Side-chain replacements in a nanobody modelled against a BLUF domain protein

The target was a BLUF domain-containing protein from an Acetobacteraceae bacterium, possibly a single domain of a longer chain.

Target sequence: MSAALRRLCYFSQSLIEGSAEAKAQEIERLLAVARRVNAEMSVTGMLMTSEDCFAQILEGTPEAVGEIYGRIRQDGRHAGVTLLRDDPVADRAFAGWAMRSVHSLSWPQLAAMRPQPLYERLNALATEPAAPQ

Starting nanobody sequence: DVQLVESGGGLVQAGGSLGLSCAASGTIFNVMYVGWYRQAPGKQREMVATSARGGRLEYADSAKGRFTISRDNAKNTVYLQMNSLKPEDTAVYYCNYSLLKPGNILEFYWGQGTQVTVSS

In silico complex, binder last:
Amino acid sequence: MSAALRRLCYFSQSLIEGSAEAKAQEIERLLAVARRVNAEMSVTGMLMTSEDCFAQILEGTPEAVGEIYGRIRQDGRHAGVTLLRDDPVADRAFAGWAMRSVHSLSWPQLAAMRPQPLYERLNALATEPAAPQ
Amino acid sequence: DVQLVESGGGLVQAGGSLGLSCAASGTIFNVMYVGWYRQAPGKQREMVATSARGGRLEYADSAKGRFTISRDNAKNTVYLQMNSLKPEDTAVYYCNYSLLKPGNILEFYWGQGTQVTVSS
């Protein structure tokens, strides 16, 4: 059996503070680095953001996902990184790596949920088709 | 180390009011959230009300307009005033403190819970 792809899902509390503009600028700085690094390492997935949450699905080789997740755990822009799933998978669910704002995500509400229903909710949000402009 | 003790629960008729309090003891610093959660029999625990660092308040839709969270930092106490109580509010109510520790680790402390029963 060849090595399978790895898919990992986590959520965390955002520590990004400030005005809506300052928060957006910090998110753009995060995205600039993430797009480049994930593309270089062939990591695909979805970052979901809200006022107080990050949630993300990452997929790629075990080594690449491990490297990226290791950097994420050390990033000072969030806290309480909680792993929900970490599985071998046969196929990618995402064509690339992207970010989506999901205003309904609330860290106190997610932190109260059991892991399996929470993962199912986040996976549904991450794979939801984008709304038309 | 942090301990949380809830009090103020009890039996009350629909339409009545209860005030819950949660006294925290131990080393309390870098508090990110304090809040009240509840769990009814056979249901998942749900957020009722939270107060974030910086003063942001959040309420569950079912609590909006009826419940008020407040805190007294000098006493390390958080309160939940519950008005216009309904039988659907029957649950064990828990307080929670979320503390930020070095290394961006969140530690959660939960109380033992206090029973609120609303009879029709």
């Amino acid at each position: 059996m060849s090595a399978a792809l790895r898919r990992l899902c986590y959520f965390s509390q955002s520590l990004i503070e400030g005005s809506a503009e300052a928060k957006a600028q910090e998110i753009e700085r995060l995205l600039a680095v993430a797009r480049r690094v994930n593309a270089e390492m062939s990591v695909t997935g979805m970052l979901m953001t809200s006022e107080d949450c990050f949630a993300q699905i990452l997929e790629g080789t075990p080594e690449a996902v491990g490297e990226i997740y290791g950097r994420i755990r050390q990033d000072g822009r969030h806290a309480g990184v909680t792993l929900l799933r970490d599985d071998p998978v046969a196929d990618r669910a995402f064509a690339g790596w992207a970010m989506r704002s999901v205003h309904s995500l609330s860290w106190p509400q997610l932190a109260a949920m059991r892991p399996q229903p929470l993962y199912e909710r986040l996976n549904a949000l991450a794979t939801e088709p984008a709304a038309p402009q | 180390d942090v301990q949380l003790v809830e009090s103020g629960g009890g039996l009350v008729q629909a339409g009545g009011s209860l005030g819950l309090s949660c006294a925290a003891s131990g080393t309390i610093f870098n508090v990110m959230y304090v809040g009240w959660y509840r769990q009814a029999p056979g249901k998942q625990r749900e957020m009722v009300a939270t107060s974030a660092r910086g003063g942001r308040l959040e309420y569950a839709d079912s609590a909006k307009g009826r419940f008020t969270i407040s805190r007294d930092n000098a006493k390390n106490t958080v309160y939940l005033q519950m008005n216009s109580l309904k039988p659907e509010d029957t649950a064990v109510y828990y307080c929670n403190y979320s503390l930020l520790k070095p290394g961006n680790i969140l530690e959660f402390y939960w109380g033992q819970g206090t029973q609120v029963t609303v009879s029709s």

The site on the target comprised a helical stretch around W107, P108 and A112, the strand residue Q13, and loops carrying L15, E17, E51, D52 and H78 to G80. Residues were numbered sequentially along each chain, not by an antibody scheme. All structures and binding effects were model predictions, and experiments might show otherwise. Each design was built on and compared with the working design, the best obtained up to that point.

The first design carried L106F in CDR3, where the leucine lay against target Q13, A79, G80 and W107. Predicted binding was weaker. The variant could not be placed reliably, so no contacts were available to explain the result.

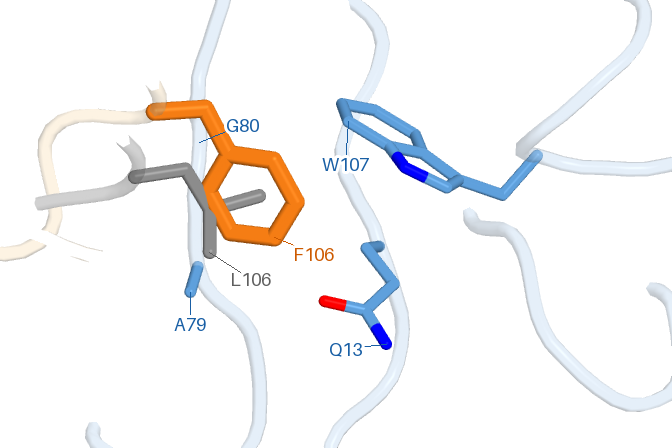
L106F beside target Q13, A79, G80 and W107, with the old side chain in gray, the new one in orange and target residues in blue. The close-ups each come from a single predicted structure, whose polar contacts are dashed; the description keeps to bonds found in a majority of the models.

L100Y altered a CDR3 leucine that only grazed target L15 and A79. The calculation disfavored it and gave no dependable binding mode. A bulky aromatic ring may have been hard to accommodate at this edge.

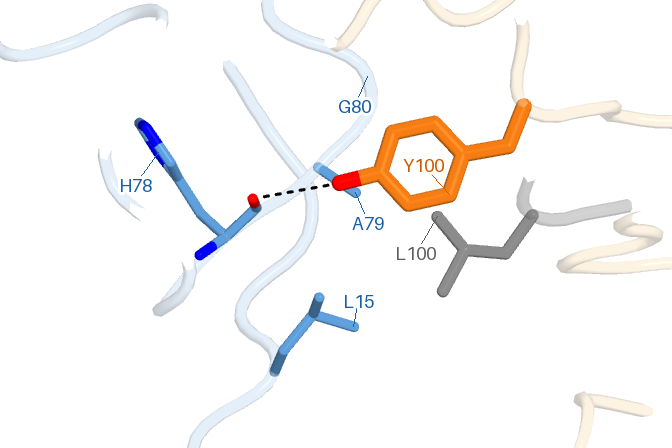
L100Y with target L15, H78, A79 and G80.

Y33W+L100V+L106M changed both of those leucines along with a CDR1 tyrosine, which rested on target Q13, W107 and P108 and hydrogen-bonded to D52. The modelled interface deteriorated. Its geometry was uncertain, and no single replacement could be blamed.

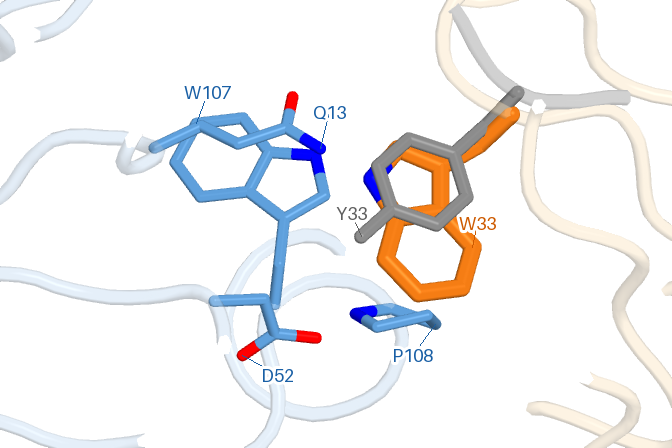
Y33W with target Q13, D52, W107 and P108.

F108Q replaced a CDR3 phenylalanine that lay against target W107. Predicted binding was much stronger, and this became the working design. The glutamine only brushed W107, while binder L100 settled against target L15. Removing the ring may have let CDR3 seat better, although these small contact changes did not explain so large a gain.

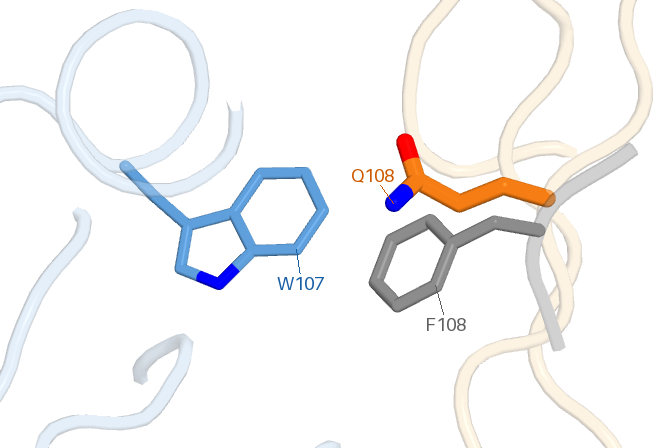
F108Q next to target W107.

L106F was then tested on this background, where the leucine still contacted target Q13, A79, G80 and W107. The design was disfavored by the calculation. The phenylalanine kept all but Q13, and binder N104 lost its backbone hydrogen bond to target G80, suggesting that the ring disturbed the loop in this setting.

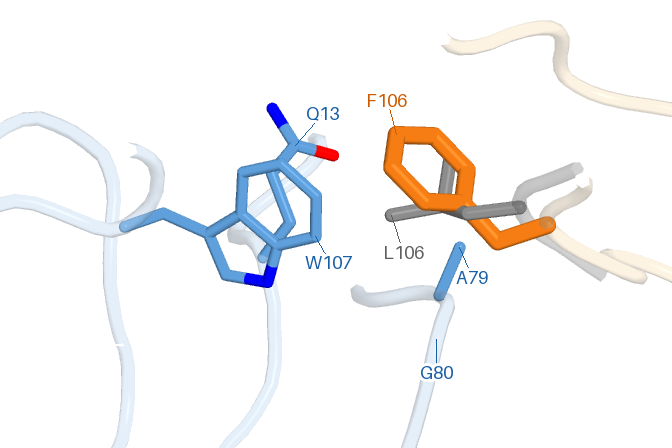
L106F among target Q13, A79, G80 and W107.

In M32Y+R53K+Q108Y, the CDR1 methionine had touched target Q13, the CDR2 arginine had formed a salt bridge with target E17, and the glutamine had brushed target W107. The modelled interface deteriorated sharply, and no reliable complex emerged. Restoring a ring at binder position 108 may have contributed, but the effects could not be separated.

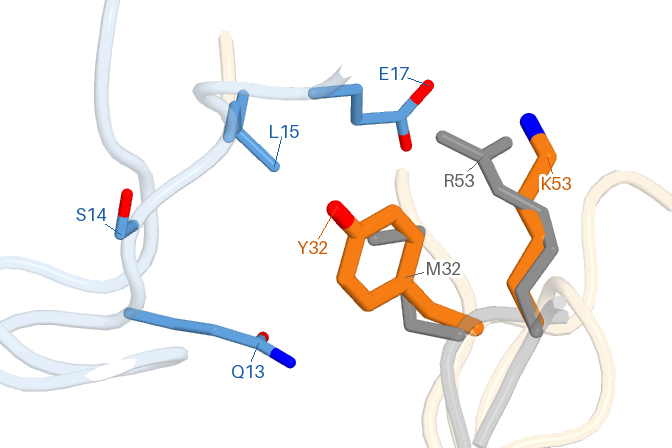
M32Y and R53K with target Q13, S14, L15 and E17.

R56L replaced a CDR2 arginine that formed a salt bridge with target D52. Predicted binding was weaker. The leucine made no lasting contact, although binder N104 gained a hydrogen bond to the backbone of target H78. A purely hydrophobic side chain was probably a poor neighbor for the acidic loop.

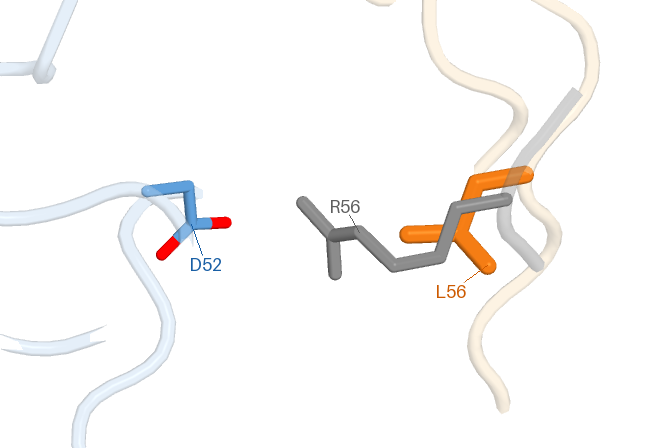
R56L near target D52.

Y33E put a carboxylate in place of the ring that contacted target Q13, D52, W107 and P108 and hydrogen-bonded to D52. The calculation strongly disfavored it. No trustworthy placement resulted, plausibly because aromatic packing was lost and a negative charge was brought close to D52.

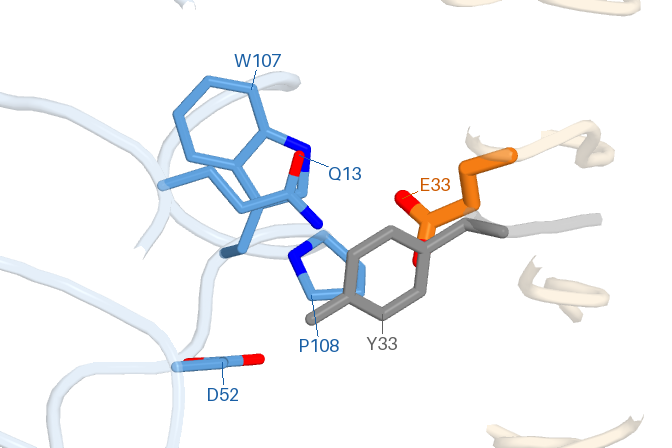
Y33E with target Q13, D52, W107 and P108.

Y33N+R53P+L100F altered the same tyrosine, the arginine paired with target E17, and the leucine against target L15. Predicted binding was much weaker, with no well-defined binding mode. Loss of the CDR1 ring, loss of the charge pair or added bulk in CDR3 could each have mattered.

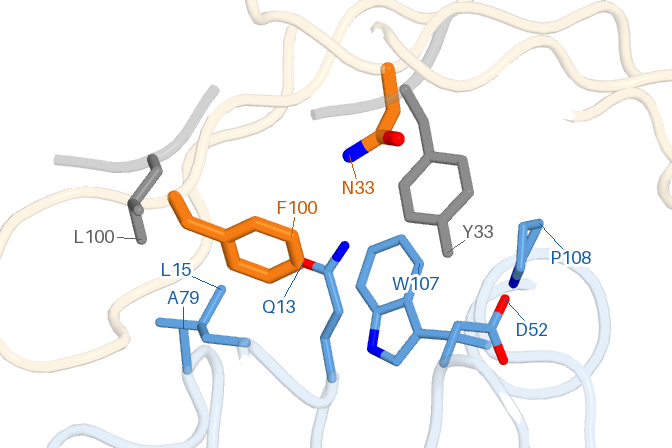
L100F and Y33N, laid onto the earlier design's pose, with target Q13, L15, D52, A79, W107 and P108.

R56H again replaced the arginine paired with target D52. The modelled interface was essentially unchanged in quality, and the arginine was retained. Like leucine, histidine made no persistent contact. The salt bridge therefore seemed dispensable, and the polarity of histidine may explain why it was better tolerated.

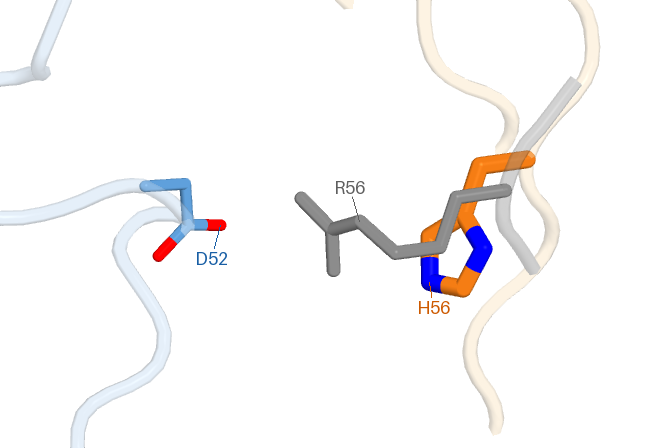
R56H near target D52.

L106V shortened the side chain lying against target Q13, A79, G80 and W107. The calculation favored this design, which became the working design. Valine lost Q13 but kept the other contacts. Its compact shape may have suited the loop, but the contacts alone did not explain the gain, since phenylalanine had touched the same residues.

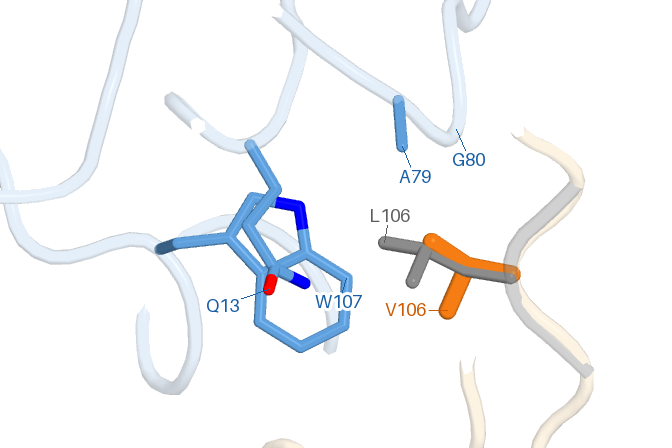
L106V among target Q13, A79, G80 and W107.

S98T added a methyl group to a CDR3 serine that touched target W107. Predicted binding stayed about the same, and the design was not kept. Threonine preserved the contact and binder Q108 also packed against W107, but framework Y37 lost its hydrogen bond to the backbone of target P108. These changes may have offset each other.

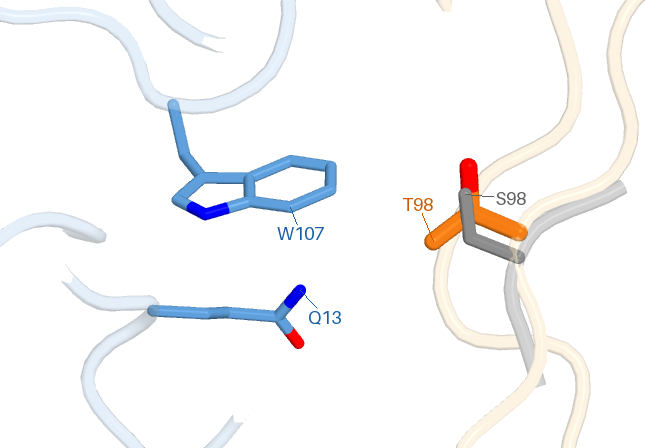
S98T with target Q13 and W107.

R56K+S98T+V106F changed the arginine paired with target D52, the serine against target W107, and the valine against target A79, G80 and W107. The modelled interface improved, and all three replacements entered the working design. The lysine formed salt bridges with both target E51 and D52, the threonine stayed on W107, and the phenylalanine added Q13 to the valine's contacts.

Elsewhere in the binder, Y33 moved its hydrogen bond from target D52 to Q13, Q108 packed against target W107, and Y37 lost its bond to target P108. Binder E58 no longer lay close to the like charge of D52. Better charge matching may have helped, but no replacement could be credited alone. Phenylalanine at position 106 had twice been disfavored, so its value probably depended on the rest of the binder.

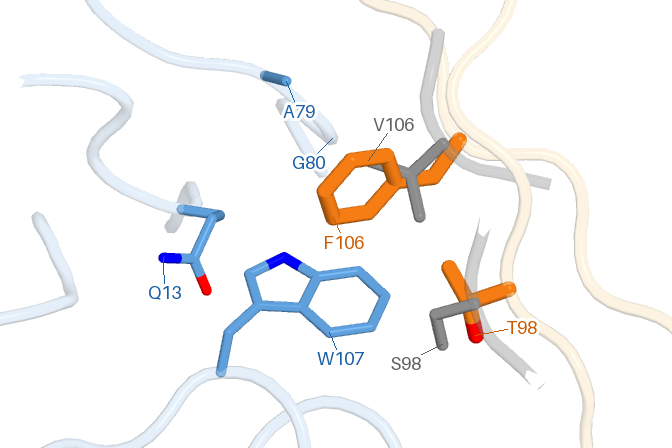
V106F and S98T with target Q13, A79, G80 and W107.

N104V replaced a CDR3 asparagine that hydrogen-bonded to the backbone of target H78, touched A79 and made a backbone-to-backbone bond with G80. Predicted binding became far weaker. Valine kept the A79 and G80 contacts, but the H78 bond disappeared and the nanobody shifted. The amide probably helped to anchor CDR3 in a way that a nonpolar side chain could not.

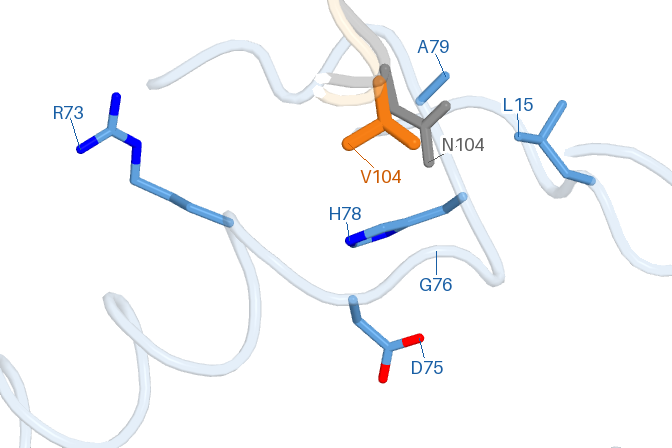
N104V with target L15, R73, D75, G76, H78 and A79.

Y33F removed the hydroxyl from the tyrosine, which now hydrogen-bonded to target Q13 and lay against Q13, W107 and P108. This design was favored by the calculation and became the working design. Phenylalanine preserved the packing without the hydrogen bond. The ring appeared to be what mattered, and the hydroxyl may not have repaid the cost of leaving water.

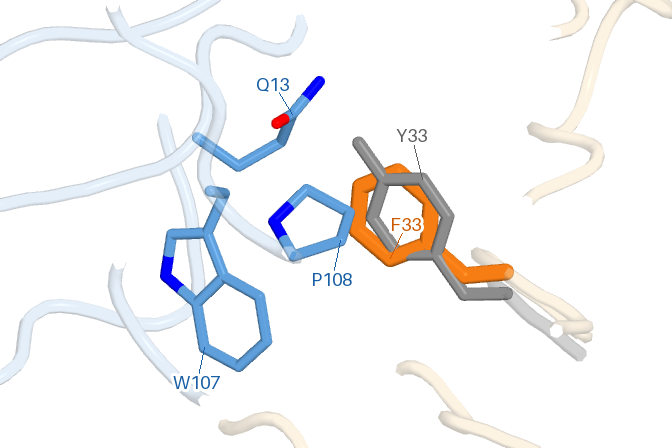
Y33F against target Q13, W107 and P108.

F106W enlarged the ring that contacted target Q13, A79, G80 and W107. The modelled interface deteriorated greatly, and the variant had no convincing placement. The indole probably exceeded the available space.

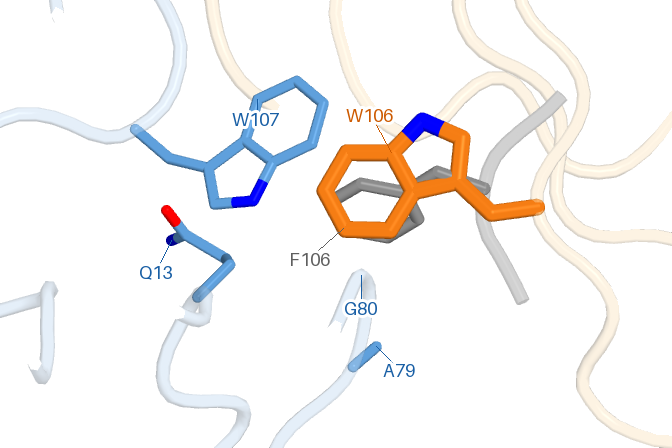
F106W, laid onto the earlier design's pose, with target Q13, A79, G80 and W107.

F106I exchanged the same ring for a branched aliphatic side chain. Predicted binding was weaker. Isoleucine kept target A79, G80 and W107 but did not reach Q13. Binder F33 gained contact with target D52, and L100 with L15, while M32 lost target L15 and Q44 lost M113. Binder K56 also lost its salt bridge to D52, and E58 again approached that aspartate. In this background, the phenyl ring seemed to support the wider arrangement.

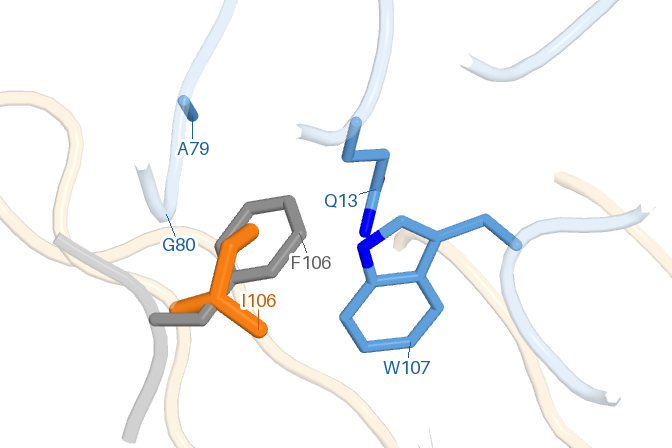
F106I among target Q13, A79, G80 and W107.

The best design overall carried Y33F+R56K+S98T+L106F+F108Q relative to the start. Its predicted binding was much stronger than that of the starting nanobody, and its interface was modelled with confidence.

Final nanobody sequence: DVQLVESGGGLVQAGGSLGLSCAASGTIFNVMFVGWYRQAPGKQREMVATSARGGKLEYADSAKGRFTISRDNAKNTVYLQMNSLKPEDTAVYYCNYTLLKPGNIFEQYWGQGTQVTVSS

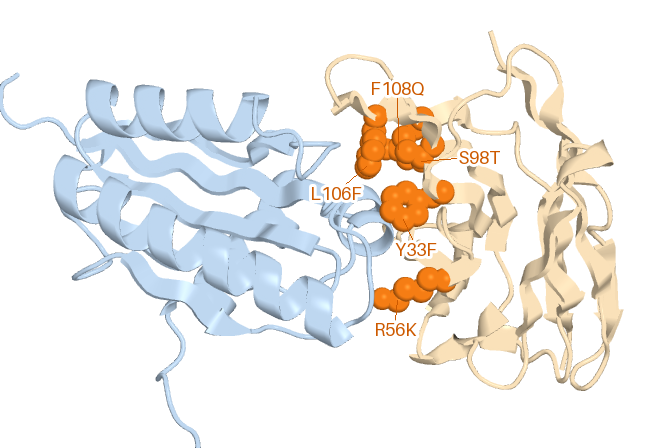
The final complex, with the target in pale blue, the binder in pale orange and side chains that differ from the start as orange spheres.

Taken together, the predictions favored a binder that covered target Q13, W107 and P108 with a phenyl ring at position 33 and held the H78 to G80 loop with asparagine at 104. Position 106 called for a hydrophobic residue matched to its background, with valine preferred to leucine earlier and phenylalanine to isoleucine in the final setting. Glutamine was strongly preferred to phenylalanine at binder position 108, and a basic or polar residue at 56 suited target E51 and D52. Binder Y37, M47, T50 and E58 completed the contact along the target helix but were never varied. The calculations argued against glutamate at binder position 33, leucine at 56, tyrosine at 100, valine at 104 and tryptophan at 106.